Engineer: The target is a NifU-like iron-sulfur cluster biosynthesis protein from Desulfomonile tiedjei, possibly one domain of it.

Target sequence: MDRDKDVFDDLEGMVVEEAKQKYSATVIDHFLNPRNTGIPESFDCYTYMSGICGDTIGIYVGFDNGRIARTGFVTNGCGPTVACSSAITCMVEGATLEEAMSITGKQLIEYLGGLPIENTHCADLAVNTLRGALAKMT

Starting minibinder: SLRERYEKFVEKLFEKFKDDEEAQEYFDKLDAAFDFDDFDNLEEIADLLKDLVKVLAKDPKNIFIVNEFVRQFRQ

Structure prediction before any mutation:
Amino acid sequence: MDRDKDVFDDLEGMVVEEAKQKYSATVIDHFLNPRNTGIPESFDCYTYMSGICGDTIGIYVGFDNGRIARTGFVTNGCGPTVACSSAITCMVEGATLEEAMSITGKQLIEYLGGLPIENTHCADLAVNTLRGALAKMT
Amino acid sequence: SLRERYEKFVEKLFEKFKDDEEAQEYFDKLDAAFDFDDFDNLEEIADLLKDLVKVLAKDPKNIFIVNEFVRQFRQ
Repeated sequence: MDRDKDVFDDLEGMVVEEAKQKYSATVIDHFLNPRNTGIPESFDCYTYMSGICGDTIGIYVGFDNGRIARTGFVTNGCGPTVACSSAITCMVEGATLEEAMSITGKQLIEYLGGLPIENTHCADLAVNTLRGALAKMT
Repeated sequence: SLRERYEKFVEKLFEKFKDDEEAQEYFDKLDAAFDFDDFDNLEEIADLLKDLVKVLAKDPKNIFIVNEFVRQFRQ
């Protein structure tokens, strides 16, 4: 079936090309195809935190046999905040509480392949929200 | 129709970006282009949409929301 020929395919390509000038392929992937969105069917802890820019992240974590088996996130933020939330939930899959608590904003930024300096607060917010949720496990 | 999809897309962008100074030239031109129902001007409208989106997407704050709107209108 031939796809309808309209401008929107061209527009998406143009937006992606502009994004590549500012963001890594990993950031763009996590923004366009976010993992672990929403609230999982079951979880053991969660919290919501807001950053100074007005972004809010909620992170939900569920454990099986002492390791993270389920995660979810909710956010009102855009691009980099979505990417950071998606990435951190991927990073903690299979981690113990101690391992997940040790994740730093720098490690998250490295996982994402870098972030512009103006977006590094999104990584800090994601890490702090994760840590805040995990702190409730004690 | 395609024309109606383009018009709705512009309305969505305008709701979000009506205060964007660099976009105003293109909103004005698009408004005028939609007023000319008597002409087959879909190619002109498509070119204006490309210019508008390019201007908006140059601002990092806009990139992701503009892409979300574009994806909403893809078939």

Where is the site?

Analyst: On a mostly helical surface, running from target Val7 and Phe8 past Leu11 and Val15 to Tyr23 and Phe31, bordered by acidic residues. Binder helices 1, 3 and 4 cover it. Every structure and binding outcome here is computed, not measured.

Engineer: The starting binder is our running best. Does its mutant with Leu49→Glu and Arg74→Lys retain less affinity?

Analyst: Yes, far less is predicted, with no reliable pose. Binder Arg74, on helix 4, forms salt bridges with target Asp9 and Glu12, while Leu49 only grazes the target. Lysine may bridge less well, or glutamate may disturb helix 3.

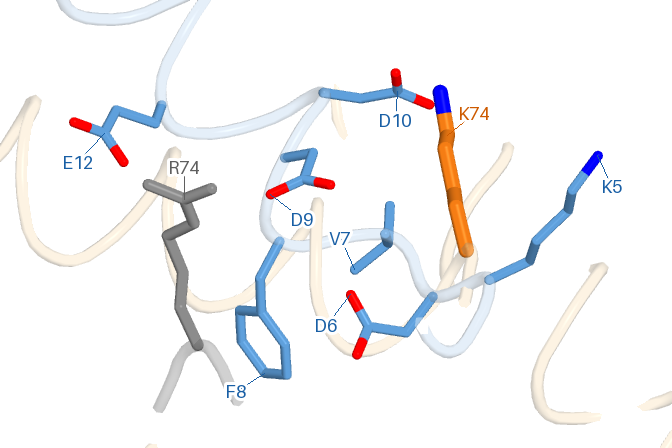
Arg74→Lys overlaid on the earlier pose near target Phe8, Asp9 and Glu12, with the old side chain gray, the new orange and target residues blue. The close-ups each come from a single predicted structure, whose polar contacts are dashed; the text counts only contacts that most of the models share.

Engineer: How does Ile63→Asn change affinity?

Analyst: The prediction lowers it. On helix 4, isoleucine rests against target Ala19, whereas asparagine only brushes it and its neighbours. A small polar group probably covers this patch poorly.

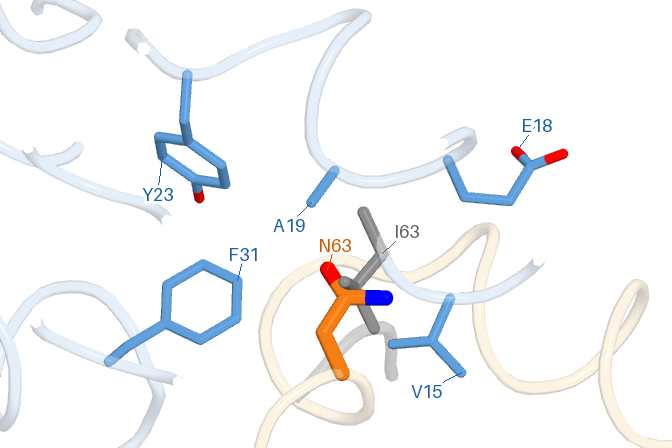
Ile63→Asn near target Glu18 and Ala19.

Engineer: Determine whether binding rises after Tyr6→Lys and Val66→Ala.

Analyst: No, predicted binding falls sharply, and the pose becomes uncertain. Binder Tyr6, on helix 1, covers target Val7 and Phe8 and hydrogen-bonds to Val7's backbone. Binder Val66 hardly meets the target but may support the fold. Either loss could matter.

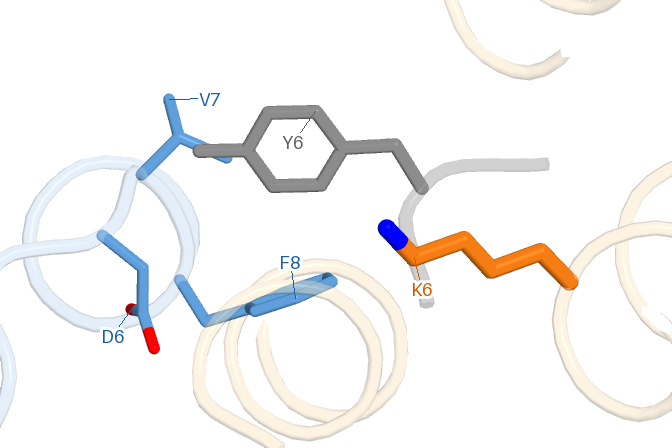
Tyr6→Lys overlaid on the earlier pose near target Val7 and Phe8.

Engineer: Your verdict on Ala46→Lys with Ala57→Glu: help, hindrance or neither?

Analyst: A major predicted hindrance, leaving no dependable pose. Both alanines sit on helix 3, Ala46 against target Val7, Ala57 against target Val15 and Glu18. Long charged side chains may fit badly, and Glu57 could repel the target's Glu18.

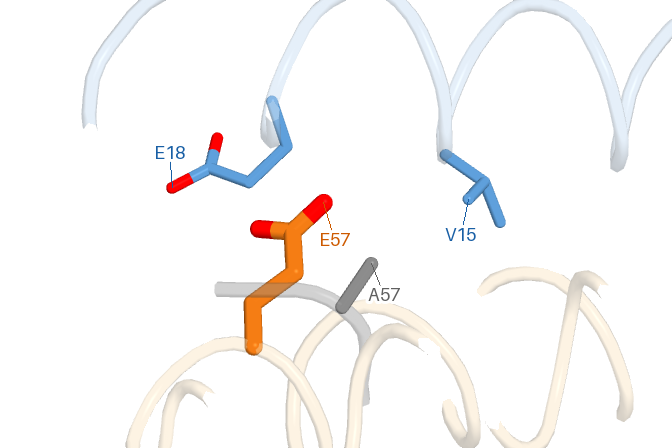
Ala57→Glu near target Val15 and Glu18.

Engineer: Is the mutant with Ala57→Ile and Asn67→Leu worse at binding?

Analyst: No, it's predicted to be better and becomes the running best. Binder Ile57 keeps alanine's partners. On helix 4, Asn67 meets only target Val15, while leucine adds Glu12, Val16, Phe31 and Leu32. Filling that largely hydrophobic patch plausibly helps, though either mutation may contribute.

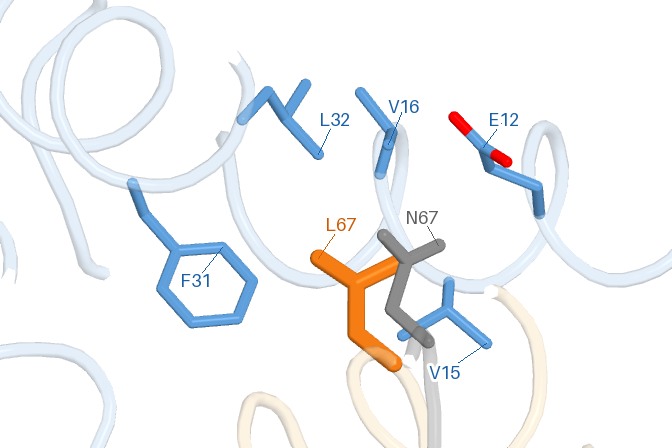
Asn67→Leu among target Val15, Val16, Phe31 and Leu32.

Engineer: If built, would a mutant with Tyr6→Phe and Phe64→Arg beat the running best?

Analyst: It's expected to fall far short. Binder Phe6 lacks the hydroxyl and loses the hydrogen bond to target Val7. On helix 4, Arg64 gains one to target Phe31's backbone but gives up phenylalanine's contacts with target Tyr23 and Pro80. That nonpolar surface may prefer a ring.

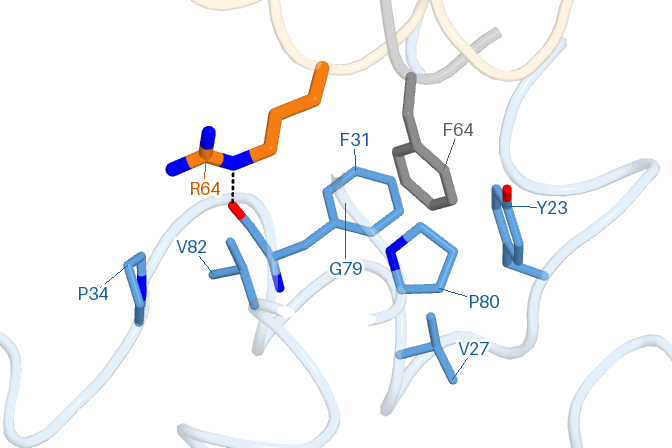
Phe64→Arg near target Tyr23, Phe31, Gly79 and Pro80.

Engineer: Do Arg5→Lys and Arg71→Gln leave less affinity?

Analyst: No, about the same is predicted, so neither is kept. On helix 1, Lys5 preserves the salt bridge to target Asp6. On helix 4, Gln71 still touches target Leu32 but loses arginine's bond to its backbone and the bridge to target Glu12, which seem dispensable here.

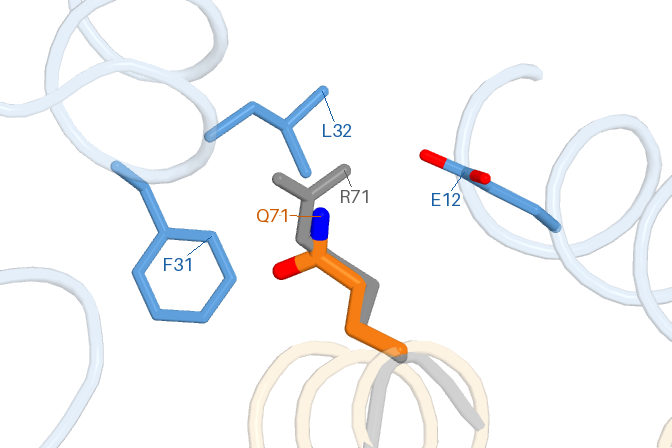
Arg71→Gln near target Glu12 and Leu32.

Engineer: How do Phe9→Ala and Lys54→Pro change affinity?

Analyst: The prediction hardly moves, and the running best stands. On helix 1, Ala9 keeps target Phe8 but loses Leu11. Binder Pro54 touches target Met14, as lysine does. Proline usually strains a helix, and the contacts don't explain this tolerance.

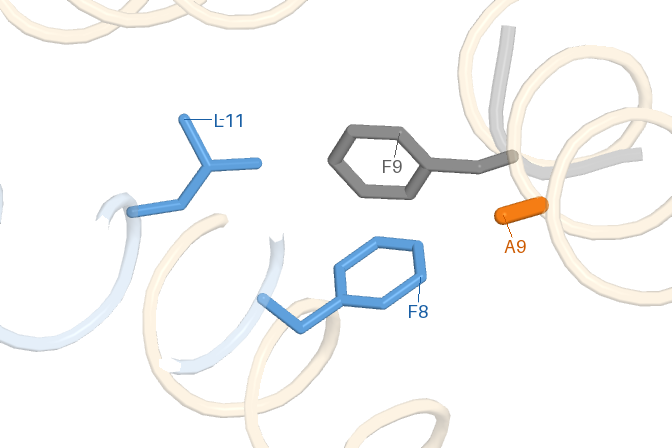
Phe9→Ala near target Phe8 and Leu11.

Engineer: Does binding rise after Lys50→Phe and Ile63→Tyr?

Analyst: Yes, predicted binding rises, and both carry forward. On helix 3, Phe50 gives up lysine's salt bridge to target Asp10 but still covers Val7, Leu11 and Met14, and reaches Met1. Binder Tyr63 extends beyond target Glu18 and Ala19 to Lys22 and Tyr23. Both rings may bury more surface, so the credit can't be divided.

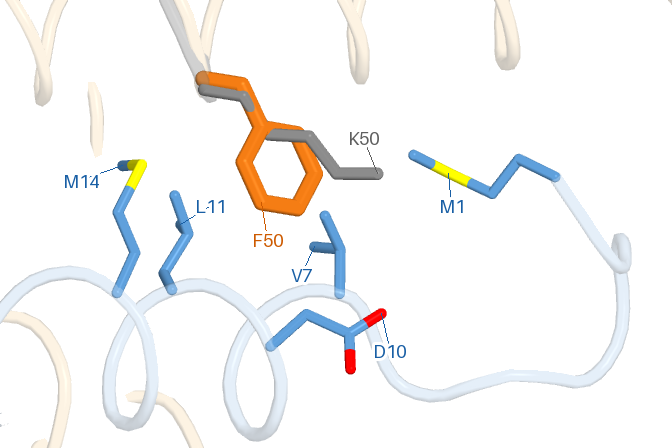
Lys50→Phe near target Val7, Asp10, Leu11 and Met14.

Engineer: Is Tyr63→Met a help, a hindrance or neither?

Analyst: A hindrance, by the prediction. Methionine keeps target Glu18 and Ala19 but loses Lys22 and Tyr23, suggesting that hydrophobicity alone can't replace tyrosine's reach.

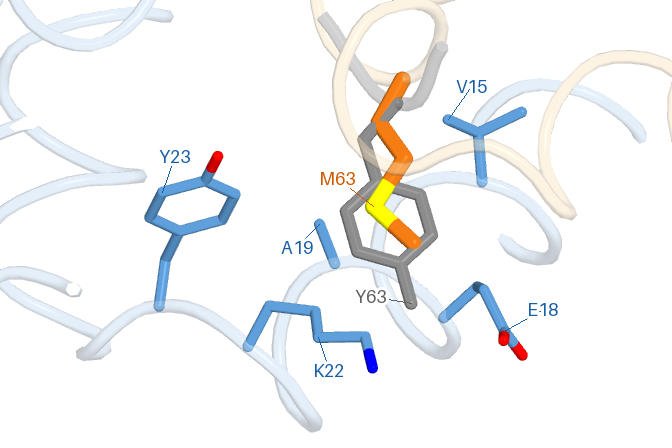
Tyr63→Met near target Ala19, Lys22 and Tyr23.

Engineer: Is the mutant with Pro60→Asp and Leu67→Lys a worse binder?

Analyst: Yes, far worse as modelled, with no trustworthy pose. Binder Pro60, on helix 4, leans on target Lys22, and Leu67 fills the patch around target Val15 and Phe31. Burying lysine there is probably costly, but losing proline could also matter.

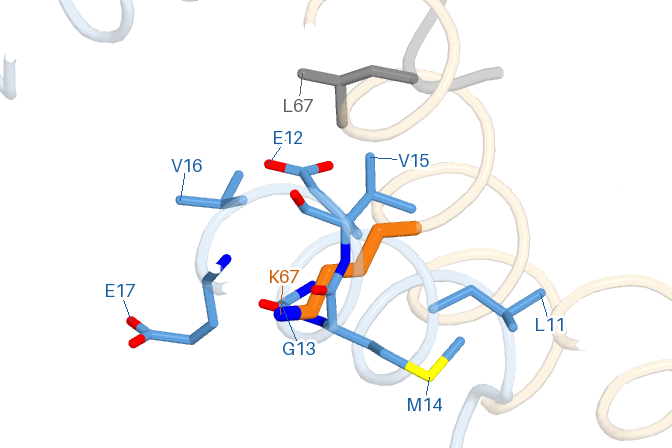
Leu67→Lys overlaid on the earlier pose near target Glu12, Val15 and Val16.

Engineer: Would Arg71→Gln alone beat the running best?

Analyst: Yes, it's expected to, and it takes over. In this background, binder Arg71 merely touches target Leu32, while glutamine also hydrogen-bonds to that backbone. Binder Tyr6 regains its bond to target Val7 too. Arginine now has no salt bridge to lose, which may explain the difference from the earlier pairing with Lys5.

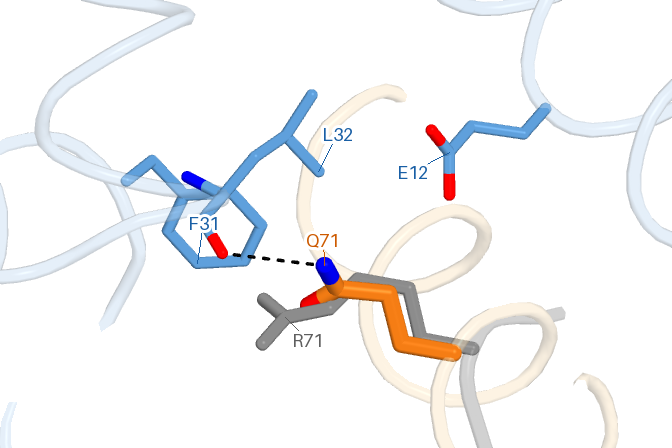
Arg71→Gln beside target Phe31 and Leu32.

Engineer: Does the Tyr63→His mutant retain less affinity?

Analyst: Yes, much less is predicted. In the running best, binder Tyr63 hydrogen-bonds to target Glu18's backbone and touches target Tyr23. Histidine does neither, probably because it is too short.

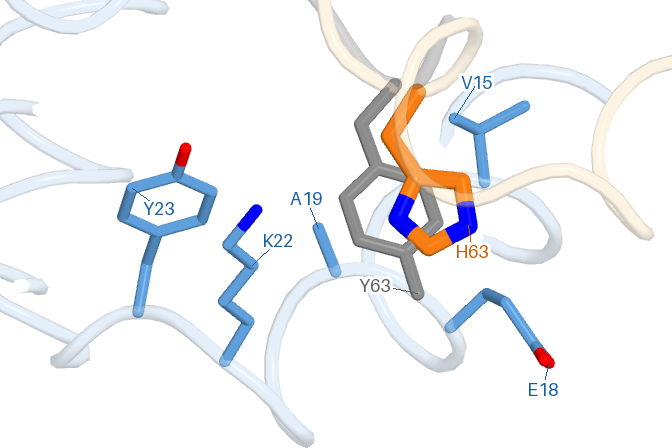
Tyr63→His near target Glu18, Ala19 and Tyr23.

Engineer: How does Lys54→Leu together with Tyr63→His change affinity?

Analyst: It lowers predicted affinity steeply. Binder Leu54 meets only target Met14, like lysine, and His63 loses the same contacts again. Histidine alone suffices for a large drop, and leucine doesn't rescue it.

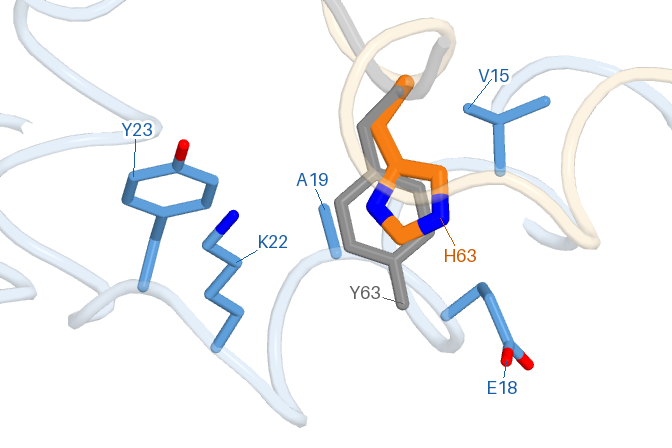
Tyr63→His in the double mutant, near target Glu18 and Tyr23.

Engineer: Does binding rise after Arg5→Tyr and Ala46→Glu?

Analyst: No, predicted binding stays roughly flat, so neither is adopted. Binder Tyr5 keeps target Phe8 but loses the salt bridge to Asp6, while binder Glu46 makes firmer contact with target Val7. These edge positions may be forgiving, or the effects may cancel.

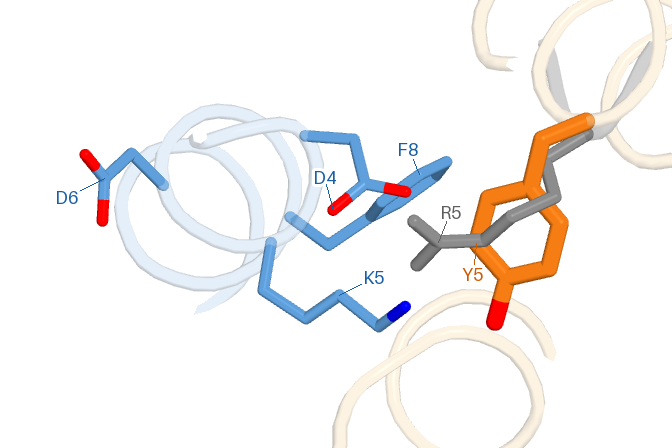
Arg5→Tyr near target Asp6 and Phe8.

Engineer: What's your verdict on Phe50→Glu with Leu67→Asp?

Analyst: A severe predicted hindrance. Binder Glu50 lands near target Asp10, and binder Asp67 near target Glu12, losing leucine's contacts with target Val15, Val16 and Leu32. Charge repulsion and lost hydrophobic cover probably combine.

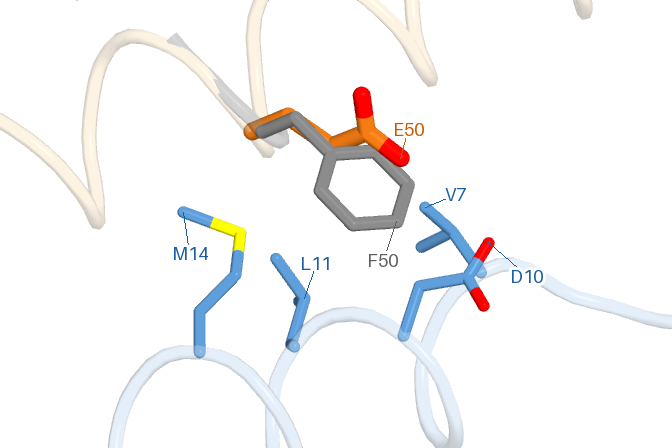
Phe50→Glu near target Asp10, Leu11 and Met14.

Engineer: Which design comes out best overall?

Analyst: The one carrying Lys50→Phe, Ala57→Ile, Ile63→Tyr, Asn67→Leu and Arg71→Gln. It's predicted to bind far better than the start, with a confidently modelled interface.

Final sequence: SLRERYEKFVEKLFEKFKDDEEAQEYFDKLDAAFDFDDFDNLEEIADLLFDLVKVLIKDPKNYFIVLEFVQQFRQ

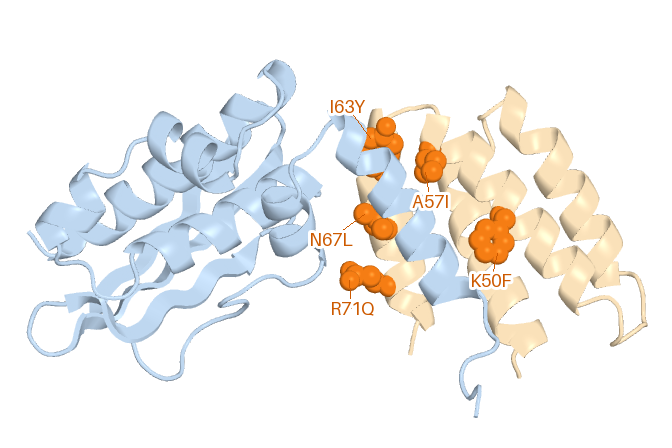
The final complex, with the target pale blue, the binder pale orange and side chains that differ from the start as orange spheres.

Engineer: So what does this target want from a binder?

Analyst: The predictions favor hydrophobic side chains along the middle: binder Phe50 over target Val7, Leu11 and Met14, Ile57 against target Val15, and Leu67 among target Val15, Val16, Phe31 and Leu32. Single mutations give the clearest evidence, favoring tyrosine at binder position 63, reaching target Tyr23, and glutamine at 71, bonding to target Leu32's backbone.

They also favor keeping binder Tyr6 and Phe64 as aromatic contacts and Arg74 opposite target Asp9 and Glu12, though these change only in pairs. Binder positions 5, 9 and 54 look more tolerant. The things to avoid appear to be shorter or polar substitutes for Tyr63, charges at binder positions 57, 64 and 67, and acidic side chains facing target Asp10, Glu12 or Glu18.